A lone aspartate, set among lysines and an arginine, marks this site on the GW domain-containing glycosaminoglycan-binding protein of Listeria. The binder is a nanobody, numbered sequentially along its chain rather than by an antibody scheme. All structures and binding effects here are model predictions, and experiments might show otherwise.

Target sequence: MEKNLTATRYVLASKQNEHYYGLPVVDSAIDRGPLSKFNGKTLTVQREATIEGELWYRVKDLGWTKATNLSAKK

Starting nanobody: QVQLVESGGGLVQAEGSLRLSCLVSGDISDVLFMGWYRQAPGKQREFVARIFDAGDTDYADSVRGRFTISKDNSKKTLYLQMGSLQPEDTAVYYCRLSDDDDYWGQGTQVTVSS

Each round makes one swap in the nanobody and compares the result with the current lead, the best design so far.

## Round 1: D56→G

Problem: In CDR2, D56 rests against target K37 and forms a salt bridge with it. Is the D56→G variant expected to keep, gain or lose binding?

Solution: It is likely to lose binding, and the model cannot place it with confidence. Glycine has no side chain to pair with the lysine, which probably costs an anchor. The starting design remains the lead.

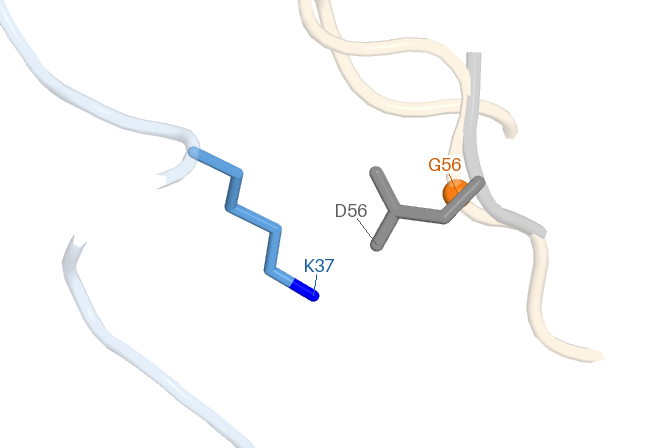
D56→G overlaid on the lead's pose near K37, with the old side chain gray, the new one orange and target residues blue. Throughout, dashed lines are the polar contacts of just the one model drawn; the text goes by what most predictions agree on, which may be fewer bonds.

## Round 2: A54→N

Problem: A54, also in CDR2, only grazes target K37. Does A54→N make a better predicted binder than the current lead?

Solution: Yes, and the swap is carried forward. N54 packs against K37, and the backbone of binder D99 gains a hydrogen bond to target K60. Binder D53 and D56 stop packing on target K41 and K37, respectively, but keep their salt bridges. A longer, polar side chain plausibly suits the exposed lysine better than a methyl group.

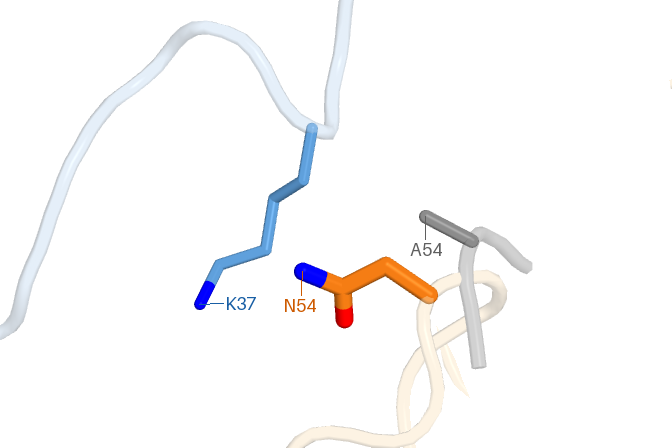
A54→N beside target K37.

## Round 3: D102→E

Problem: In CDR3, D102 forms a salt bridge with target K60 while lying near the like-charged target D61. How would you describe the impact of D102→E on binding?

Solution: Strongly negative, most likely, with no reliable pose. Glutamate keeps the charge but adds a carbon, so the exact placement of the acid may matter.

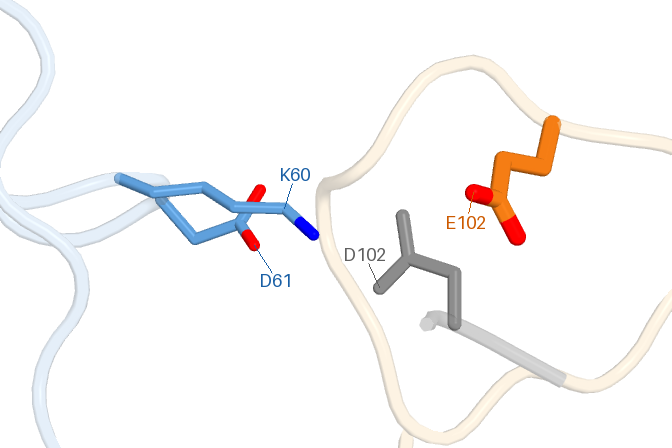
D102→E overlaid on the lead's pose, with target K60 and D61.

## Round 4: S98→L

Problem: S98, in CDR3, hydrogen-bonds to target D61. Should we expect S98→L to keep, gain or lose binding?

Solution: Expect a loss. The nanobody docks differently, and L98 makes no lasting contact with the target. A bulky, nonpolar side chain may fit poorly so close to the charged D61.

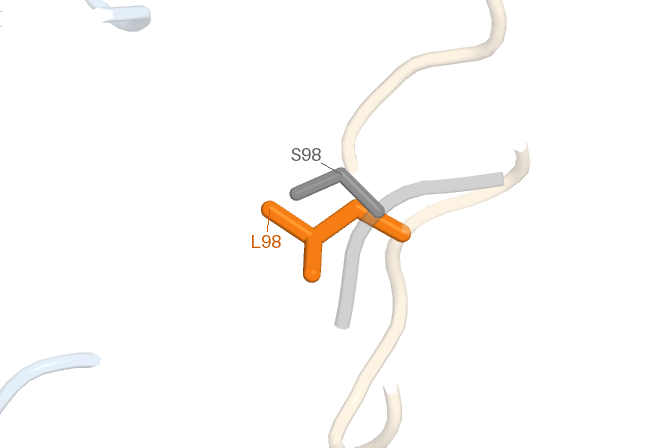
S98→L with the old binder laid onto the new pose and no target residue in range.

## Round 5: F33→I

Problem: In CDR1, the ring of F33 packs against target D61. Is the F33→I version predicted to outdo the current lead?

Solution: No, it is predicted to be far poorer, and its placement is uncertain. Isoleucine is hydrophobic too, but its branched shape probably cannot replace a flat ring.

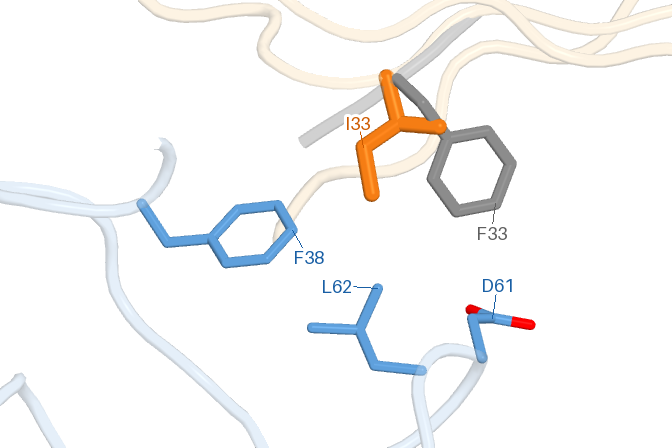
F33→I overlaid on the lead's pose, with target F38, D61 and L62.

## Round 6: D102→Q

Problem: Binder D102 pairs with target K60, close to target D61. What impact on binding would you predict for D102→Q?

Solution: A large negative one, most likely, and no dependable pose emerges. A neutral amide avoids repelling D61 but cannot form the salt bridge, and it shares glutamate's extra length.

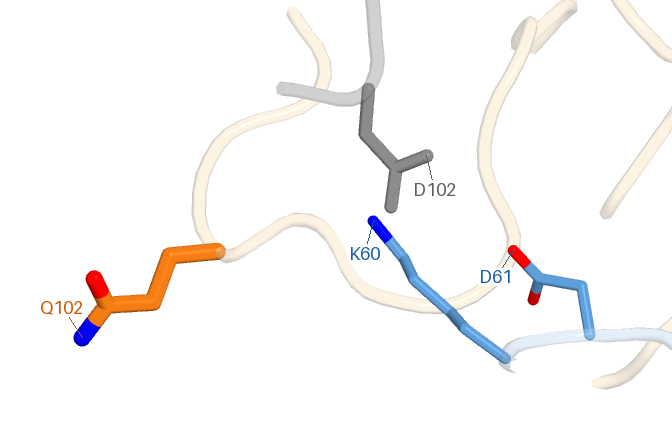
D102→Q overlaid on the lead's pose, near target K60 and D61.

## Round 7: S29→N

Problem: In the current lead, the backbone of S29 in CDR1 hydrogen-bonds to target K41. Is S29→N likely to keep, gain or lose binding?

Solution: It is likely to lose binding. N29 has no stable contact, binder D30 loses its hydrogen bonds to target T42, and binder V31 loses its bond to K41, although binder D53 packs on that lysine again. The swap seems to disturb the whole stretch of loop.

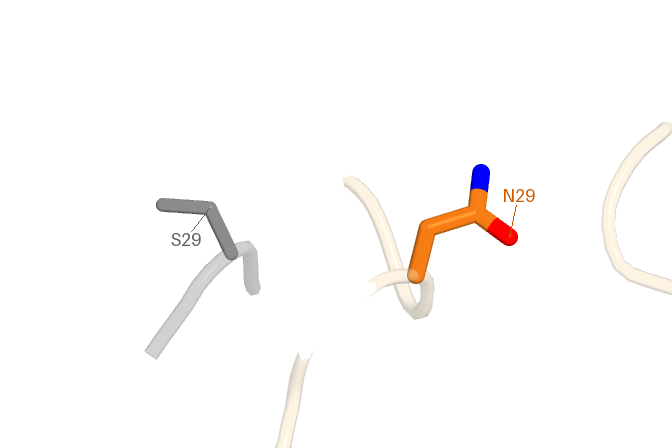
S29→N with the old binder laid onto the new pose and no target residue nearby.

## Round 8: V31→Y

Problem: V31, in CDR1, also hydrogen-bonds to target K41 through its backbone. Does V31→Y give a better predicted binder than the current lead?

Solution: No, a poorer one. The pose shifts, and Y31 has no consistent partner on the target. Although the bond comes from the backbone, valine's side chain may help hold that backbone in position.

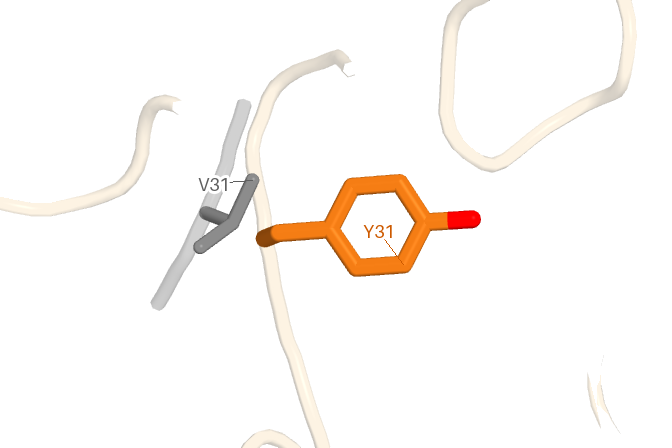
V31→Y with the old binder laid onto the new pose and no target residue close enough to draw.

## Round 9: D102→F

Problem: Binder D102 sits by two opposite charges, target K60 and D61. How would you describe the effect of D102→F on binding?

Solution: Very negative, most likely, and the model settles on no convincing pose. A large hydrocarbon ring gives up the salt bridge and probably suits these charged surroundings badly.

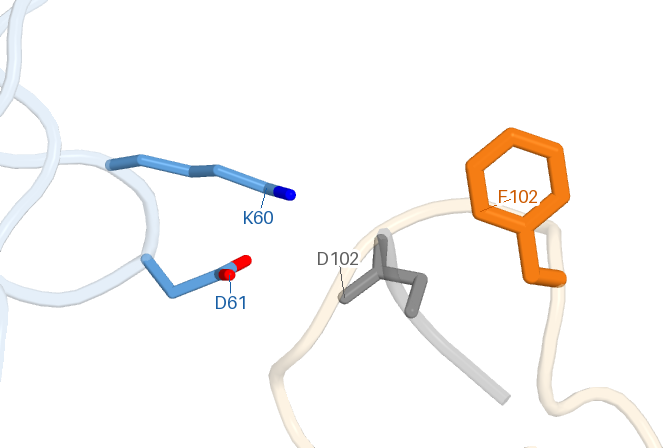
D102→F overlaid on the lead's pose, beside target K60 and D61.

## Round 10: V31→W

Problem: Binder V31 reaches target K41 with a backbone hydrogen bond. Is the V31→W variant expected to keep, gain or lose binding?

Solution: It is expected to lose binding. The nanobody takes another pose, in which W31 merely brushes target K37. As with tyrosine, the added surface finds little to cover, and the loop may lose its fit.

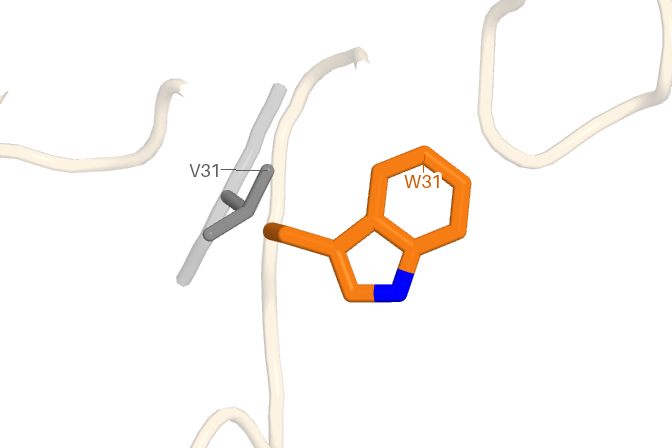
V31→W with the old binder laid onto the new pose and no target residue drawn.

## Round 11: D53→L

Problem: D53, in CDR2, forms a salt bridge with target K41. Would the D53→L version be predicted to beat the current lead?

Solution: No, it is predicted to bind far worse, with no trustworthy pose. Leucine branches much as aspartate does but carries no charge, which suggests that K41 needs an acidic partner.

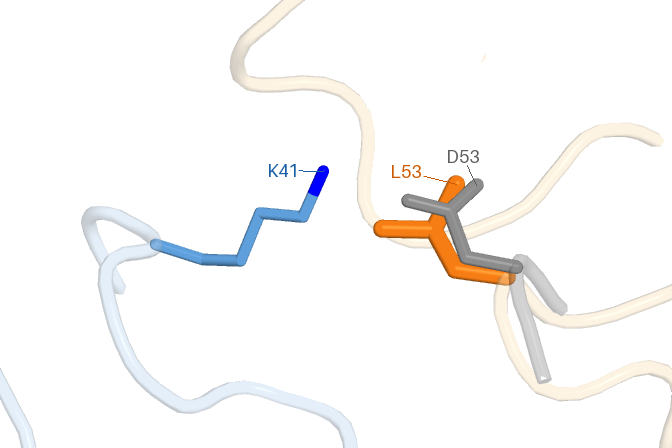
D53→L overlaid on the lead's pose, with target K41.

## Round 12: F33→M

Problem: Binder F33 lays its ring against target D61. What is the likely impact of F33→M on binding?

Solution: Strongly negative, and the variant cannot be docked with confidence. Neither flexible methionine nor branched isoleucine stands in for phenylalanine, so the ring's shape seems to count beyond its hydrophobicity.

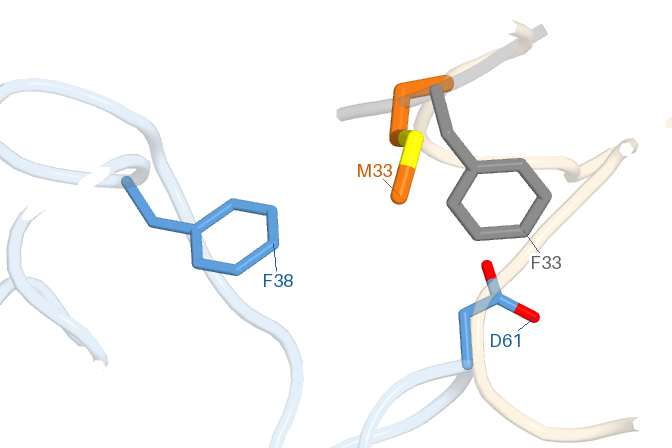
F33→M with target F38 and D61.

## Round 13: D102→G

Problem: Binder D102 is drawn to target K60 and repelled by target D61. Should D102→G keep, gain or lose binding?

Solution: It is likely to lose a great deal, and its pose is unresolved. Glycine adds no bulk, so crowding cannot explain every result here. Taken together, the substitutions suggest that both aspartate's charge and its short reach matter.

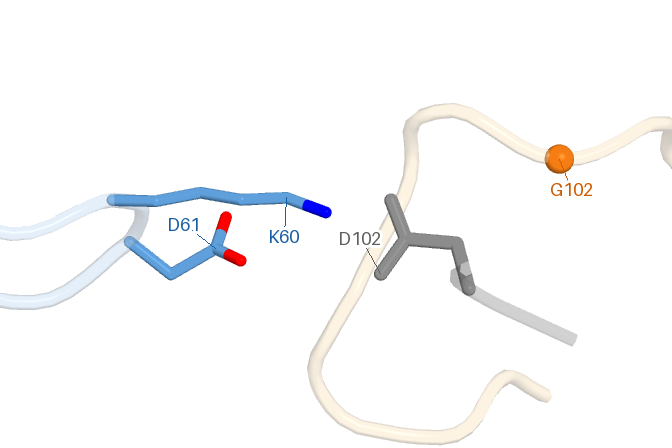
D102→G overlaid on the lead's pose, next to target K60 and D61.

## Round 14: D56→R

Problem: Binder D56 holds a salt bridge to target K37. Is the D56→R version a better predicted binder than the current lead?

Solution: No, it is a much poorer one, without a credible pose. Where glycine only removes the attraction, arginine probably turns it into repulsion, which fits the larger predicted loss.

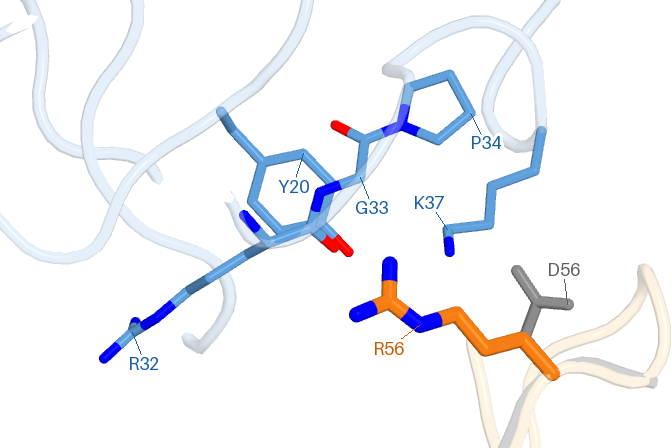
D56→R overlaid on the lead's pose, with target Y20, R32, G33, P34 and K37.

## Round 15: R50→K

Problem: R50, in CDR2, hydrogen-bonds to the backbone of target D61. How would you describe the impact of R50→K on binding?

Solution: Negative, most likely. K50 keeps the hydrogen bond and even adds a salt bridge to D61, but in a different pose. These contacts do not explain the loss, though arginine's longer reach may better support the original arrangement.

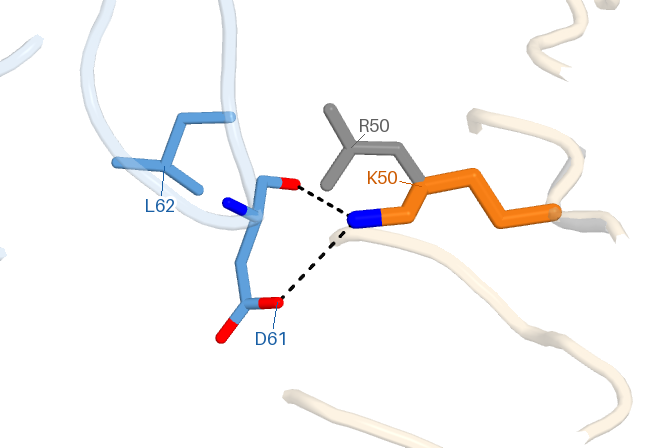
R50→K with the old binder laid onto the new pose, near target D61 and L62.

## Round 16: V31→D

Problem: The backbone of binder V31 bonds to the positively charged target K41. Is V31→D expected to keep, gain or lose binding?

Solution: It is likely to lose binding. The pose changes, and D31 finds no steady partner despite its charge. Since a small acid and two large rings all move the nanobody, valine's compact, branched shape may be what sets this loop.

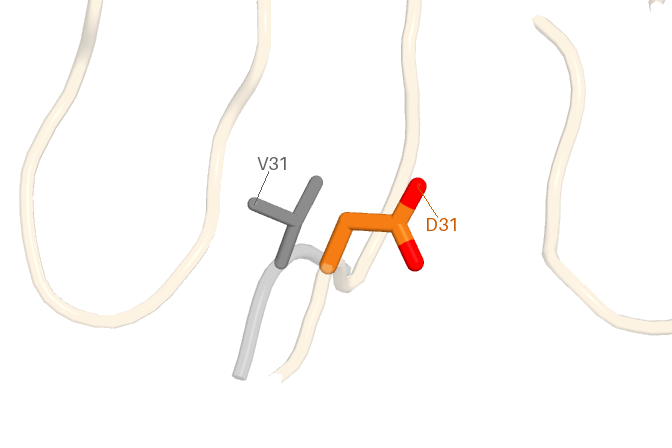
V31→D with the old binder laid onto the new pose and no target residue in range.

## Round 17: D99→G

Problem: In CDR3, D99 hydrogen-bonds to target K60 through its backbone. Does D99→G make a better predicted binder than the current lead?

Solution: Yes, and it becomes the lead. G99 keeps the backbone bond, while binder L32 gains packing on target L62 and binder D100 on target R9. The acid had no salt bridge to lose, and removing it may let this acid-rich loop settle more closely.

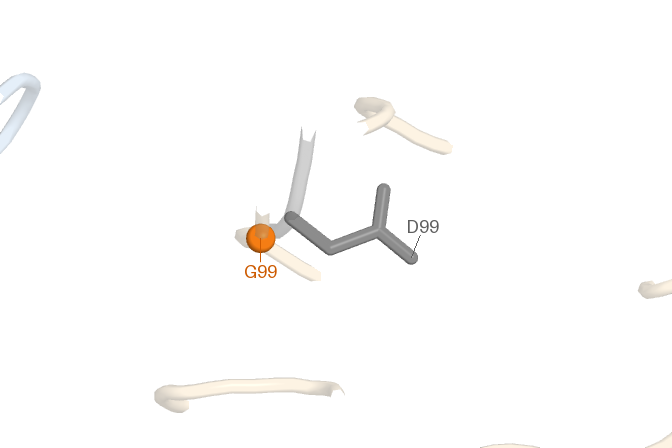
D99→G, with no target residue near enough to draw.

## Round 18: S98→G

Problem: Binder S98 still hydrogen-bonds to target D61. What impact on binding would you expect from S98→G?

Solution: Positive, most likely, and the swap is kept. G98 makes no persistent contact, and binder L32 no longer packs on target L62, so the contacts do not account for the gain. Given the predicted loss with leucine, room or backbone freedom may matter more here than the hydrogen bond.

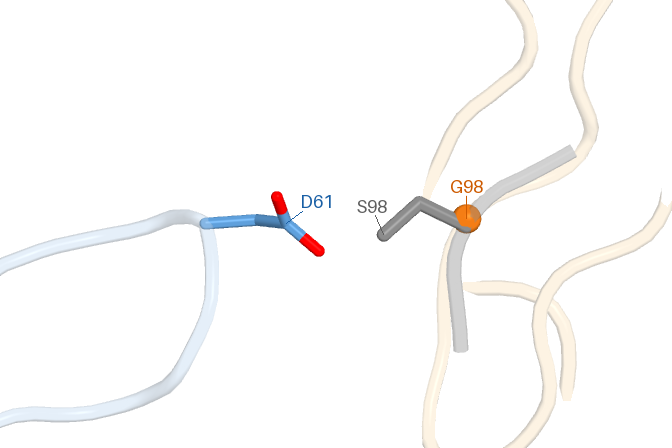
S98→G beside target D61.

## Round 19: D101→G

Problem: D101, in CDR3, has no regular contact with the target. Is D101→G likely to keep, gain or lose binding?

Solution: It is likely to lose binding by a wide margin. G101 makes no stable contact either, yet over in CDR1, S29 loses its hydrogen bond to target K41 and D30 loses its bonds to target T42. D101 may support the loops indirectly, or a third consecutive glycine may leave CDR3 too loose.

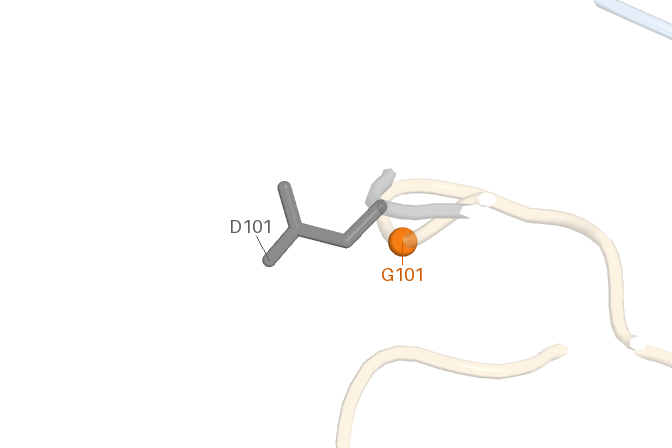
D101→G, with no target residue close enough to show.

## What this target wants

The best design is the round 18 lead, carrying A54→N, D99→G and S98→G. It is predicted to bind far better than the start, with a confidently modelled interface.

Final nanobody: QVQLVESGGGLVQAEGSLRLSCLVSGDISDVLFMGWYRQAPGKQREFVARIFDNGDTDYADSVRGRFTISKDNSKKTLYLQMGSLQPEDTAVYYCRLGGDDDYWGQGTQVTVSS

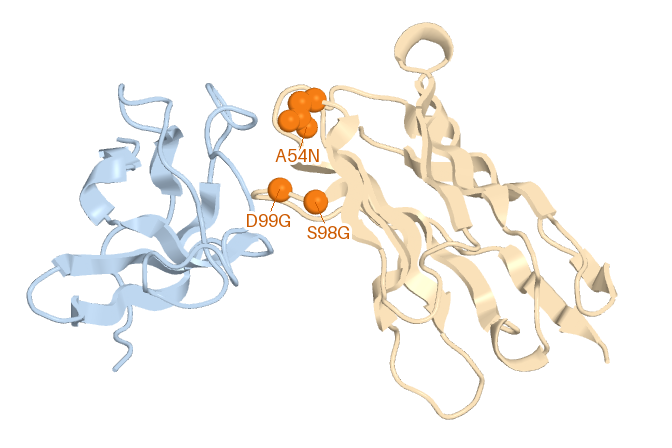
The final complex, with the target pale blue, the binder pale orange and the changed side chains as orange spheres.

The predictions favor aspartates facing the target's lysines: D56 for K37, D53 for K41 and D102 for K60, where even glutamate fares badly. Around target D61, they favor the ring of F33 and the arginine at binder position 50. Binder R96 also pairs with D61, binder D100 pairs with target R9, and binder L32 and F52 cover target F38 along with L43 and L62, respectively, though no round tests these four positions.

In CDR1, the model prefers S29 and V31, whose backbones bond to target K41 while D30 holds target T42. In CDR2, it prefers asparagine to alanine at 54, against target K37. In CDR3, it favors glycine at 98 and 99 with D101 retained.

The predictions argue against removing or reversing the charges that meet the lysines, replacing the ring at binder position 33 with an aliphatic chain, and adding bulk at 31 or 98. They also warn against assuming that a residue with no target contact is free to change.